Designing a nanobody against ribonuclease VapC

The target is ribonuclease VapC from an Actinomycetes bacterium, and the binder is a 115-residue nanobody.

Target sequence: MLVLDTSVLVYASGADHPLREPAVRLLHDVVAARISATTTPEVLQEYAHVRARRRDRAGAFAQAERFAELLGPLTIVNTRDVLEGLRIWSQTSSLGAFDSVVAAVAISHGWEAVSSDRGFGSVAGLKWIDLAGY

Starting nanobody: QVQLVESGGGLVQAGGSLRLSCAASGFTLSDDLTYWYRQAPGKEREWVAAIWDLIGLIEYADSVKGRFTISRDNAKNTVYLQMNSLKPEDTAVYYCYVKSRDKYWGQGTQVTVSA

Computed backbone of the complex, before any changes:
């Protein structure tokens, strides 16, 4: 099972960027059922926020809803996941607090996290797939 | 009320062509991930092709790549499957499936390819 961070969704649905192709290829594999992937509700929230800055909120919602349908059922983030993420964040200088919670979710389920943020590579016990190499 | 209606199936000789249609009412197909699935007698339903405008996705199962083409006509709110170079192993009931909150399936259309 893969846990996708916000960067995967942003690059796949965004303008021309070197990471668009690997992001789209990953989502092709999900659509074709060659791999299994999920995300968290909070990733969709962040995705919608990022998209709304470029366009309108109705469009951002529509896009987030479609990713929720593809990647569902989403993984619920509970208090334990958040606190474990913040513990990782406190011990890691290269990963933000939000992404550290995504890492904690991946670790707690024995899943792999997919992200373009190289800071994921510094998290002990995390199986990270660099989006750039997908 | 959401409906998906497939049409265009029939009997065709091997090497022939058919064009299947999936017409939608009650929602707009261009917003949703849409699949063609097929089910041969005694087998599980299998994915054939997918189209999704959000990320510009068009994807095919390996067994049909180069022979089948999925497309959409937004004015008619219809998704198509052009099937060329048909083989007897393509014989199946073909289903349109829209991956949304309610997971809509059509009733299916029979395709039979004779040797």
């Amino acid at each position: 099972m893969l846990v996708l961070d916000t960067s995967v969704l942003v690059y796949a649905s965004g303008a021309d960027h070197p990471l668009r192709e690997p992001a789209v290829r990953l989502l092709h594999d999900v659509v074709a059922a060659r791999i299994s992937a999920t995300t968290t509700p909070e990733v969709l929230q962040e995705y919608a926020h990022v998209r709304a800055r470029r366009r309108d909120r109705a469009g951002a919602f529509a896009q987030a809803e479609r990713f929720a349908e593809l990647l569902g059922p989403l993984t619920i983030v509970n208090t334990r996941d958040v606190l474990e993420g913040l513990r990782i964040w406190s011990q890691t200088s290269s990963l933000g607090a939000f992404d550290s919670v995504v890492a904690a979710v991946a670790i707690s389920h024995g899943w792999e996290a997919v992200s373009s943020d190289r800071g994921f590579g510094s998290v002990a016990g995390l199986k990270w797939i660099d989006l750039a190499g997908y | 009320q959401v409906q998906l209606v497939e049409s265009g199936g029939g009997l065709v000789q091997a090497g022939g062509s058919l064009r299947l249609s999936c017409a939608a009412s009650g929602f707009t197909l261009s917003d949703d991930l849409t699949y063609w699935y097929r089910q041969a007698p005694g087998k599980e339903r299998e994915w054939v092709a997918a189209i999704w405008d959000l990320i510009g996705l068009i994807e095919y199962a390996d067994s049909v790549k180069g022979r089948f083409t999925i497309s959409r006509d937004n004015a008619k709110n219809t998704v198509y499957l052009q099937m060329n170079s048909l083989k007897p192993e393509d014989t199946a009931v073909y289903y349109c499936y829209v991956k949304s909150r309610d997971k809509y399936w059509g009733q299916g259309t029979q395709v039979t390819v004779s040797a």

The site is mostly helical. It includes the target's nonpolar A12, L27, V31, A32, F67 and L70, polar S13, H28 and Q63, and charged R34, E65, R66 and E69. Numbering runs sequentially along each chain, without an antibody scheme. All structures and outcomes here are computed, not measured. Each round mutates the nanobody and compares it with the baseline, the best design so far.

Round 1. The binder's L33, in CDR1, grazes the target's L70, while L54, in CDR2, rests against Q63 and F67. Is binding lost with L33S/L54Y?

Prediction: Yes, it declines sharply, and no reliable pose emerges. Both mutations bring hydroxyl groups to largely nonpolar contacts, which may be costly, but their effects cannot be separated.

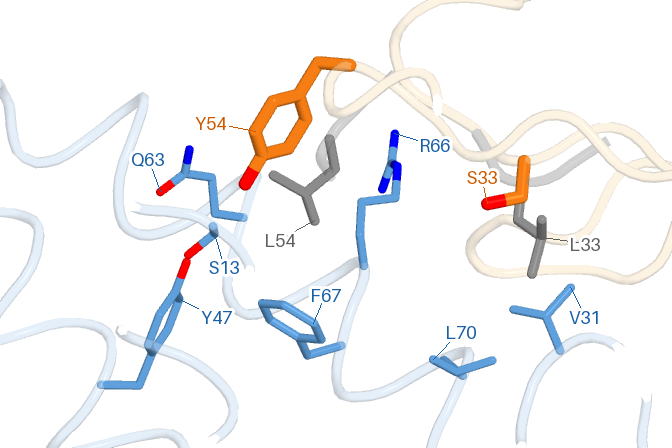
L33S/L54Y overlaid on the earlier pose near V31, Q63, F67 and L70, with old side chains gray, new ones orange and target residues blue. Only one of the repeated predictions is pictured each time, with dashes for its possible hydrogen bonds; the text follows the consensus of the predictions, so the two can differ.

Round 2. The binder's Y35, in CDR1, lightly touches the target's V31, and L54 meets Q63 and F67. Does Y35K/L54I leave the nanobody binding the target better or worse than the baseline?

Prediction: Much worse, with no dependable pose. A charge beside V31 could be unfavorable, as could isoleucine's branching near the backbone.

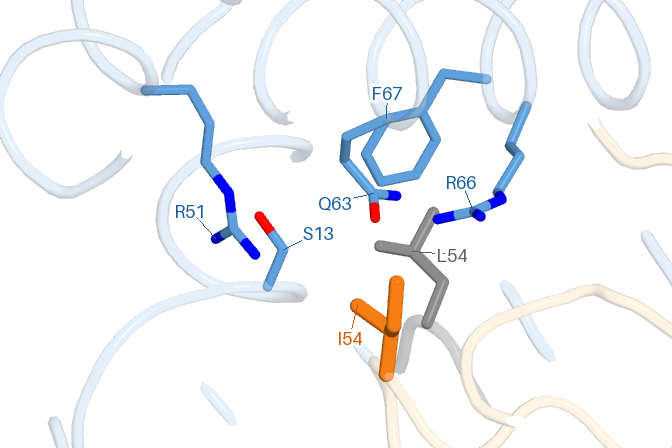
L54I with the target's S13, Q63, R66 and F67.

Round 3. In CDR2, the binder's A50 brushes the target's V31, and L57 lies against H28 and V31. Where does A50S/L57I stand relative to the baseline?

Prediction: Far behind. The model cannot place this variant confidently, so its contacts offer no explanation for two such modest changes.

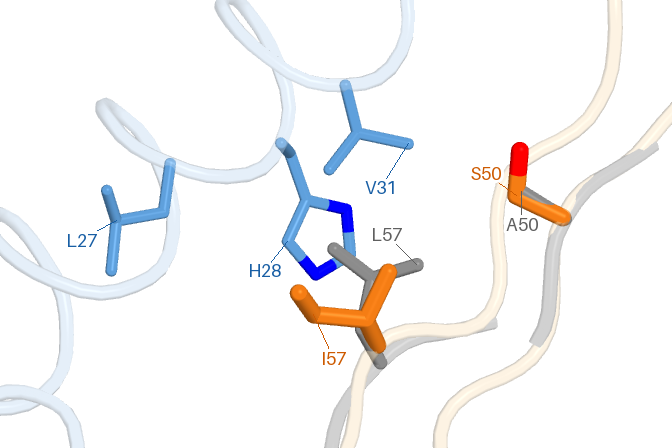
A50S/L57I overlaid on the earlier pose beside L27, H28 and V31.

Round 4. The binder's S100, in CDR3, just reaches the target's E69. Is binding lost with S100D?

Prediction: Yes, it falls steeply, and the pose becomes uncertain. Repulsion between the new aspartate and E69 is a plausible cause.

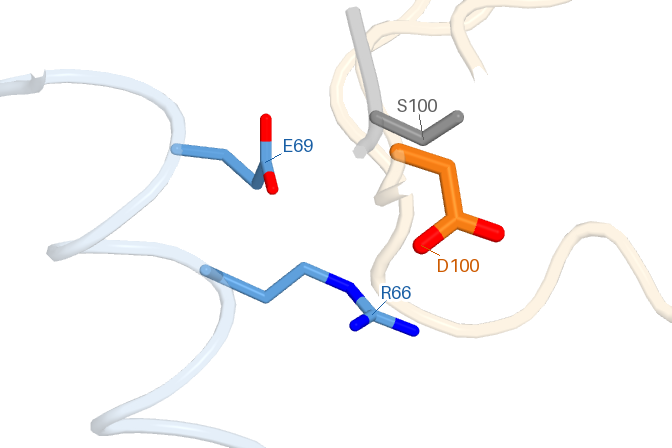
S100D with the target's R66 and E69.

Round 5. The binder's L54 contacts the target's Q63 and F67, and L57 contacts H28 and V31. With L54F/L57I, does the nanobody bind better or worse than the baseline?

Prediction: Much better, and this becomes the baseline. F54 keeps the old contacts and adds S13 and R66, while I57 adds L27. The binder's I55 also gains V24 and F67, and its E59 gains A32. The larger ring and reshaped aliphatic side chain probably fit the surface more closely, though neither can be credited alone.

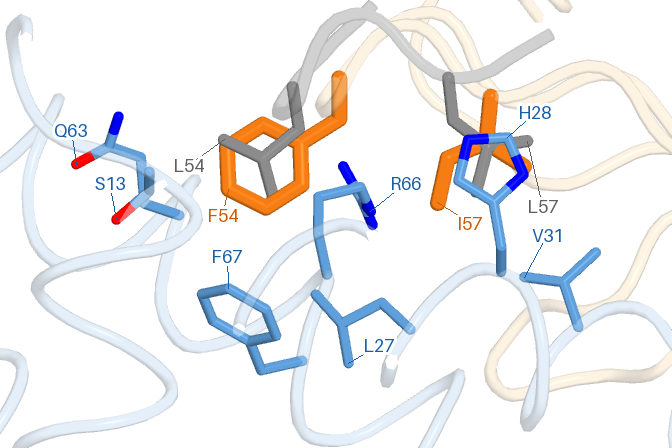
L54F/L57I among the target's S13, L27, H28, V31, Q63, R66 and F67.

Round 6. The binder's A50 skims the target's V31, and I57 sits against L27, H28 and V31. Where does A50S/I57L stand?

Prediction: Far behind the baseline, with no trustworthy pose. A50S has now fared poorly alongside both leucine and isoleucine at 57, which casts suspicion on the serine without isolating it.

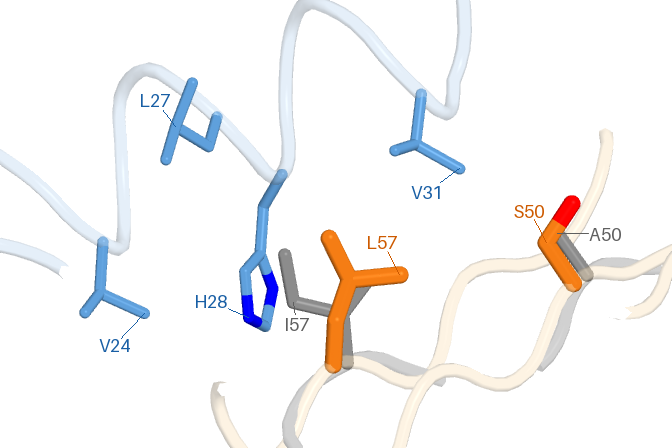
A50S/I57L near the target's V24, L27, H28 and V31.

Round 7. In CDR2, the binder's W52 covers the target's R66, F67 and L70, and I55 touches S13, V24, L27 and F67. Is binding lost with W52Y/I55V?

Prediction: Yes, it drops substantially. Y52 lies against R66 and hydrogen-bonds to its backbone but gives up F67 and L70, and V55 retains only L27. The smaller side chains apparently surrender more nonpolar contact than the hydrogen bond repays.

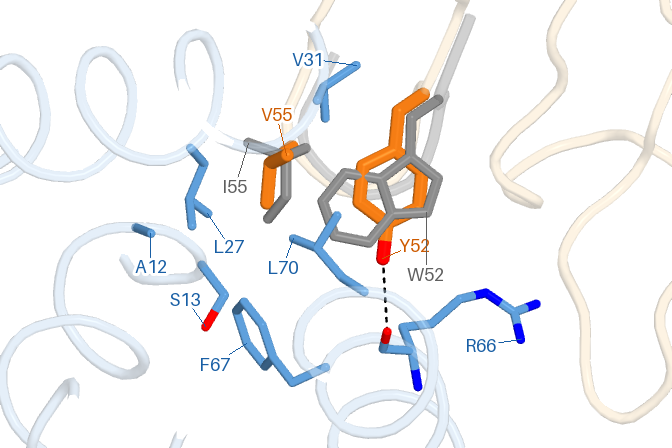
W52Y/I55V with the target's S13, L27, R66, F67 and L70.

Round 8. The binder's L33 now leans on the target's V31, and S100 grazes E69. Does L33P/S100N leave the nanobody binding better or worse than the baseline?

Prediction: Far worse, with no convincing pose. Proline removes the leucine side chain and restricts the backbone, possibly distorting CDR1, but the asparagine may also contribute.

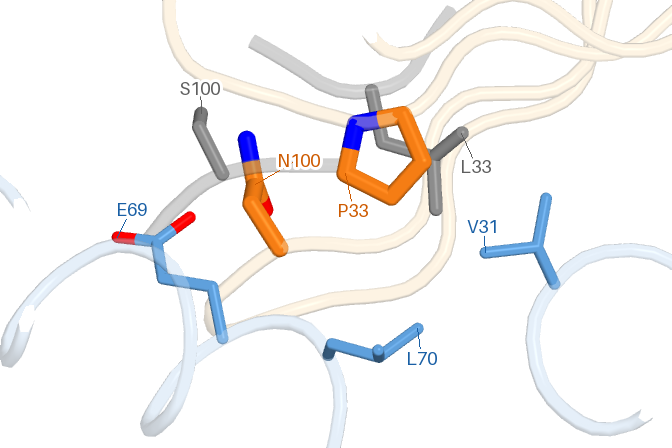
L33P/S100N near the target's V31, E69 and L70.

Round 9. The binder's D31, in CDR1, touches the target's R66 and shares a backbone hydrogen bond with it. Where does D31I stand?

Prediction: Behind the baseline. I31 contacts R66, E69 and L70, but the pose shifts. New contacts appear, including a hydrogen bond from the binder's S30 to E69, while D32 loses its salt bridge to R66, Y35 its hydrogen bond to the V31 backbone, and W47 its contact with A32. Those losses seem to outweigh the gains.

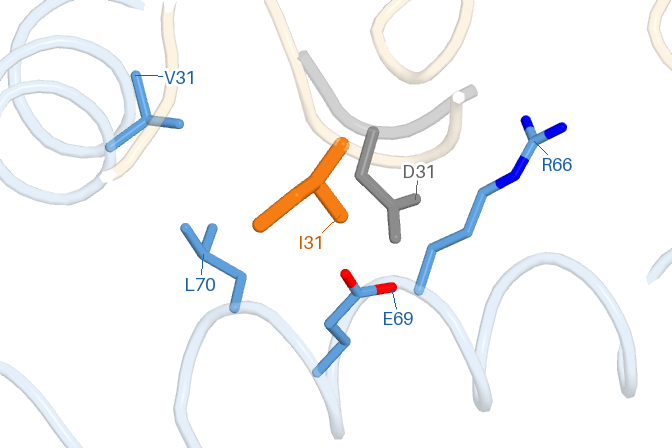
D31I near the target's R66, E69 and L70, with the old binder overlaid on the new pose.

Round 10. The binder's D31 sits against the target's R66, and S100 is at the fringe of E69. Is binding lost with D31N/S100I?

Prediction: Yes, by a wide margin, and no pose is well supported. Removing a negative charge near R66 may hurt, as may placing a bulky nonpolar group by E69.

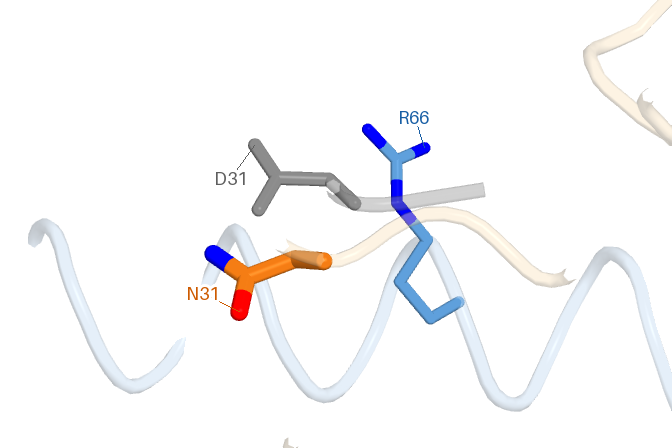
D31N beside the target's R66.

Round 11. The binder's L33 contacts the target's V31, and R101, in CDR3, forms a salt bridge with E65. Does the L33T/R101N variant bind the target better or worse than the baseline?

Prediction: Much worse. T33 only brushes L70, and N101 makes no lasting contact. The binder's K99 also loses L70, and I55 loses L27. Giving up a nonpolar contact and a charge pair together probably loosens the interface.

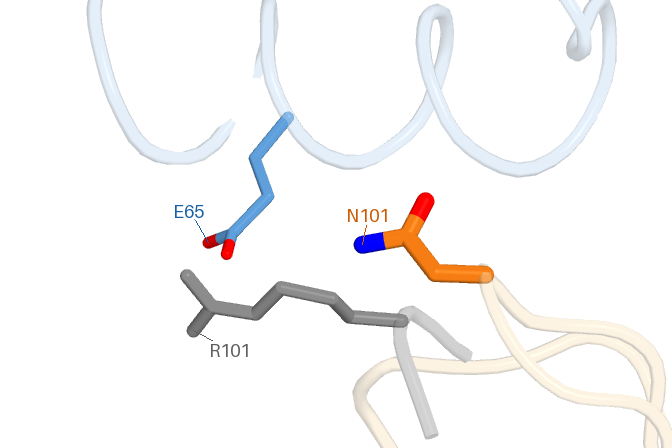
R101N beside the target's E65.

Round 12. The binder's I55 touches the target's S13, V24, L27 and F67. Where does I55L stand?

Prediction: Ahead, so it becomes the baseline. L55 keeps S13 and F67 and trades V24 and L27 for A12, while the binder's D31 loses its backbone hydrogen bond to R66. Leucine is the same size as isoleucine, so the gain likely reflects a shape better suited to this recess.

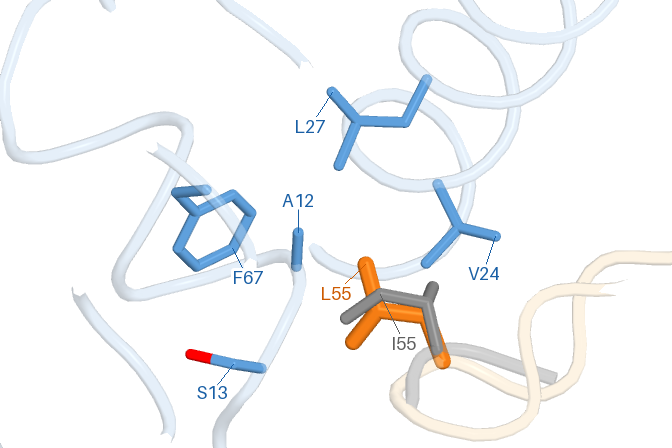
I55L among the target's A12, S13, V24, L27 and F67.

Round 13. The binder's D32, in CDR1, forms a salt bridge with the target's R66 but also lies near the like-charged E69. G56, in CDR2, has no stable target contact. Is binding lost with D32L/G56D?

Prediction: No, it is gained, and both mutations enter the baseline. L32 rests against R66, while D56 still makes no stable contact. Relieving repulsion from E69 may be worth more than the salt bridge, although an indirect effect of D56 cannot be excluded.

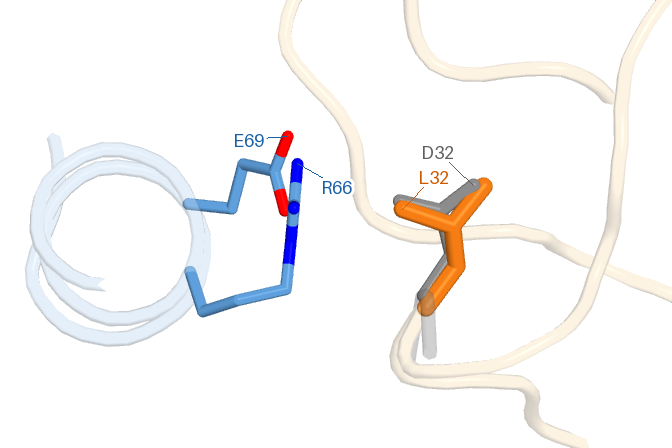
D32L with the target's R66 and E69.

Round 14. The binder's F54 meets the target's Q63, R66 and F67, and I57 meets L27, H28 and V31. Does F54L/I57Y leave the nanobody binding the target better or worse than the baseline?

Prediction: Far worse. L54 no longer reaches F67, and Y57 no longer reaches L27. The binder's W52 also loses F67, and L55 exchanges A12 and S13 for L27 and H28. Shrinking one side chain while enlarging the other seems to unseat CDR2.

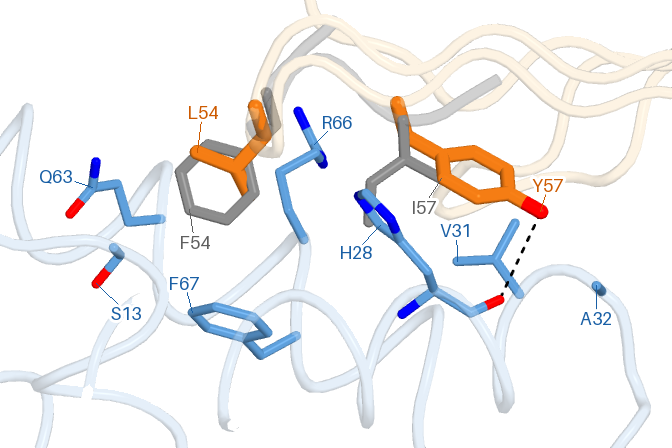
F54L/I57Y near the target's H28, V31, Q63, R66 and F67.

Round 15. The binder's A50 makes slight contact with the target's V31, and I57 lies across L27, H28 and V31. Where does A50S/I57G stand?

Prediction: Far behind the baseline. S50 touches V31 and hydrogen-bonds to its backbone, but the binder's Y35 loses its own bond there. G57 only skims H28 and V31, and the binder's L32 and L33 lose R66 and V31, respectively. The missing side chain at 57 is a likely cost, though serine at 50 may add to it.

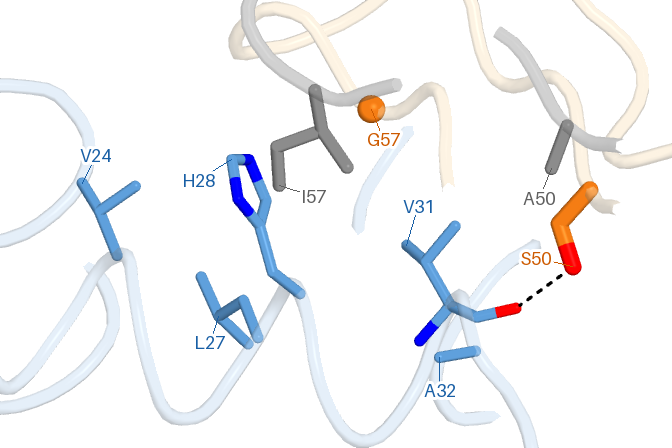
A50S/I57G near the target's L27, H28, V31 and A32.

Round 16. The binder's S100 lightly touches the target's E69. Is binding lost with S100T?

Prediction: No, it is about the same, and the baseline keeps serine. T100 grazes E69 as before, although the binder's W52 loses contact with V31. A small, neutral hydroxyl side chain appears to be tolerated here.

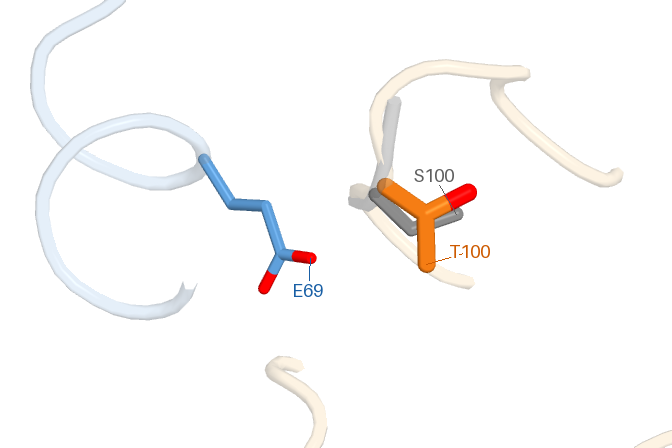
S100T beside the target's E69.

The best design overall comes from round 13 and carries D32L/L54F/I55L/G56D/L57I. It is predicted to bind far better than the start, with a confidently modelled interface.

Final nanobody: QVQLVESGGGLVQAGGSLRLSCAASGFTLSDLLTYWYRQAPGKEREWVAAIWDFLDIIEYADSVKGRFTISRDNAKNTVYLQMNSLKPEDTAVYYCYVKSRDKYWGQGTQVTVSA

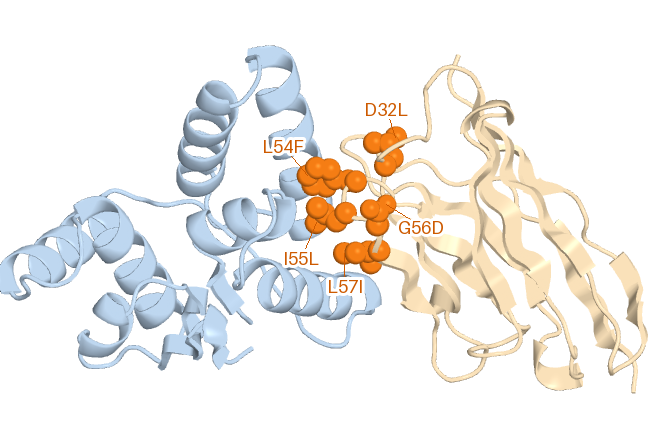
The whole final complex, with the target pale blue, the binder pale orange and side chains that differ from the start as orange spheres.

The predictions favor a closely fitted, nonpolar CDR2. The binder's W52 and F54 supply aromatic rings against the target's R66 and F67, with W52 extending to V31 and L70. Leucine at 55 suits A12, S13 and F67, and isoleucine at 57 suits L27, H28 and V31.

Around that core, the favored design has L32 against the target's R66, L33 against V31, and Y35 hydrogen-bonded to the V31 backbone. Its framework W47 rests on A32, K99 touches L70, and E59 makes a hydrogen bond to H28 and a salt bridge to R34. The predictions also favor retaining the binder's D31, A50 and R101, with serine or threonine at 100.

They argue against negative charge near the target's E69, isoleucine at binder position 31, smaller side chains in the CDR2 core, and polar residues or proline at 33. The last two cautions, like those for A50 and R101, rest on paired mutations and are less certain.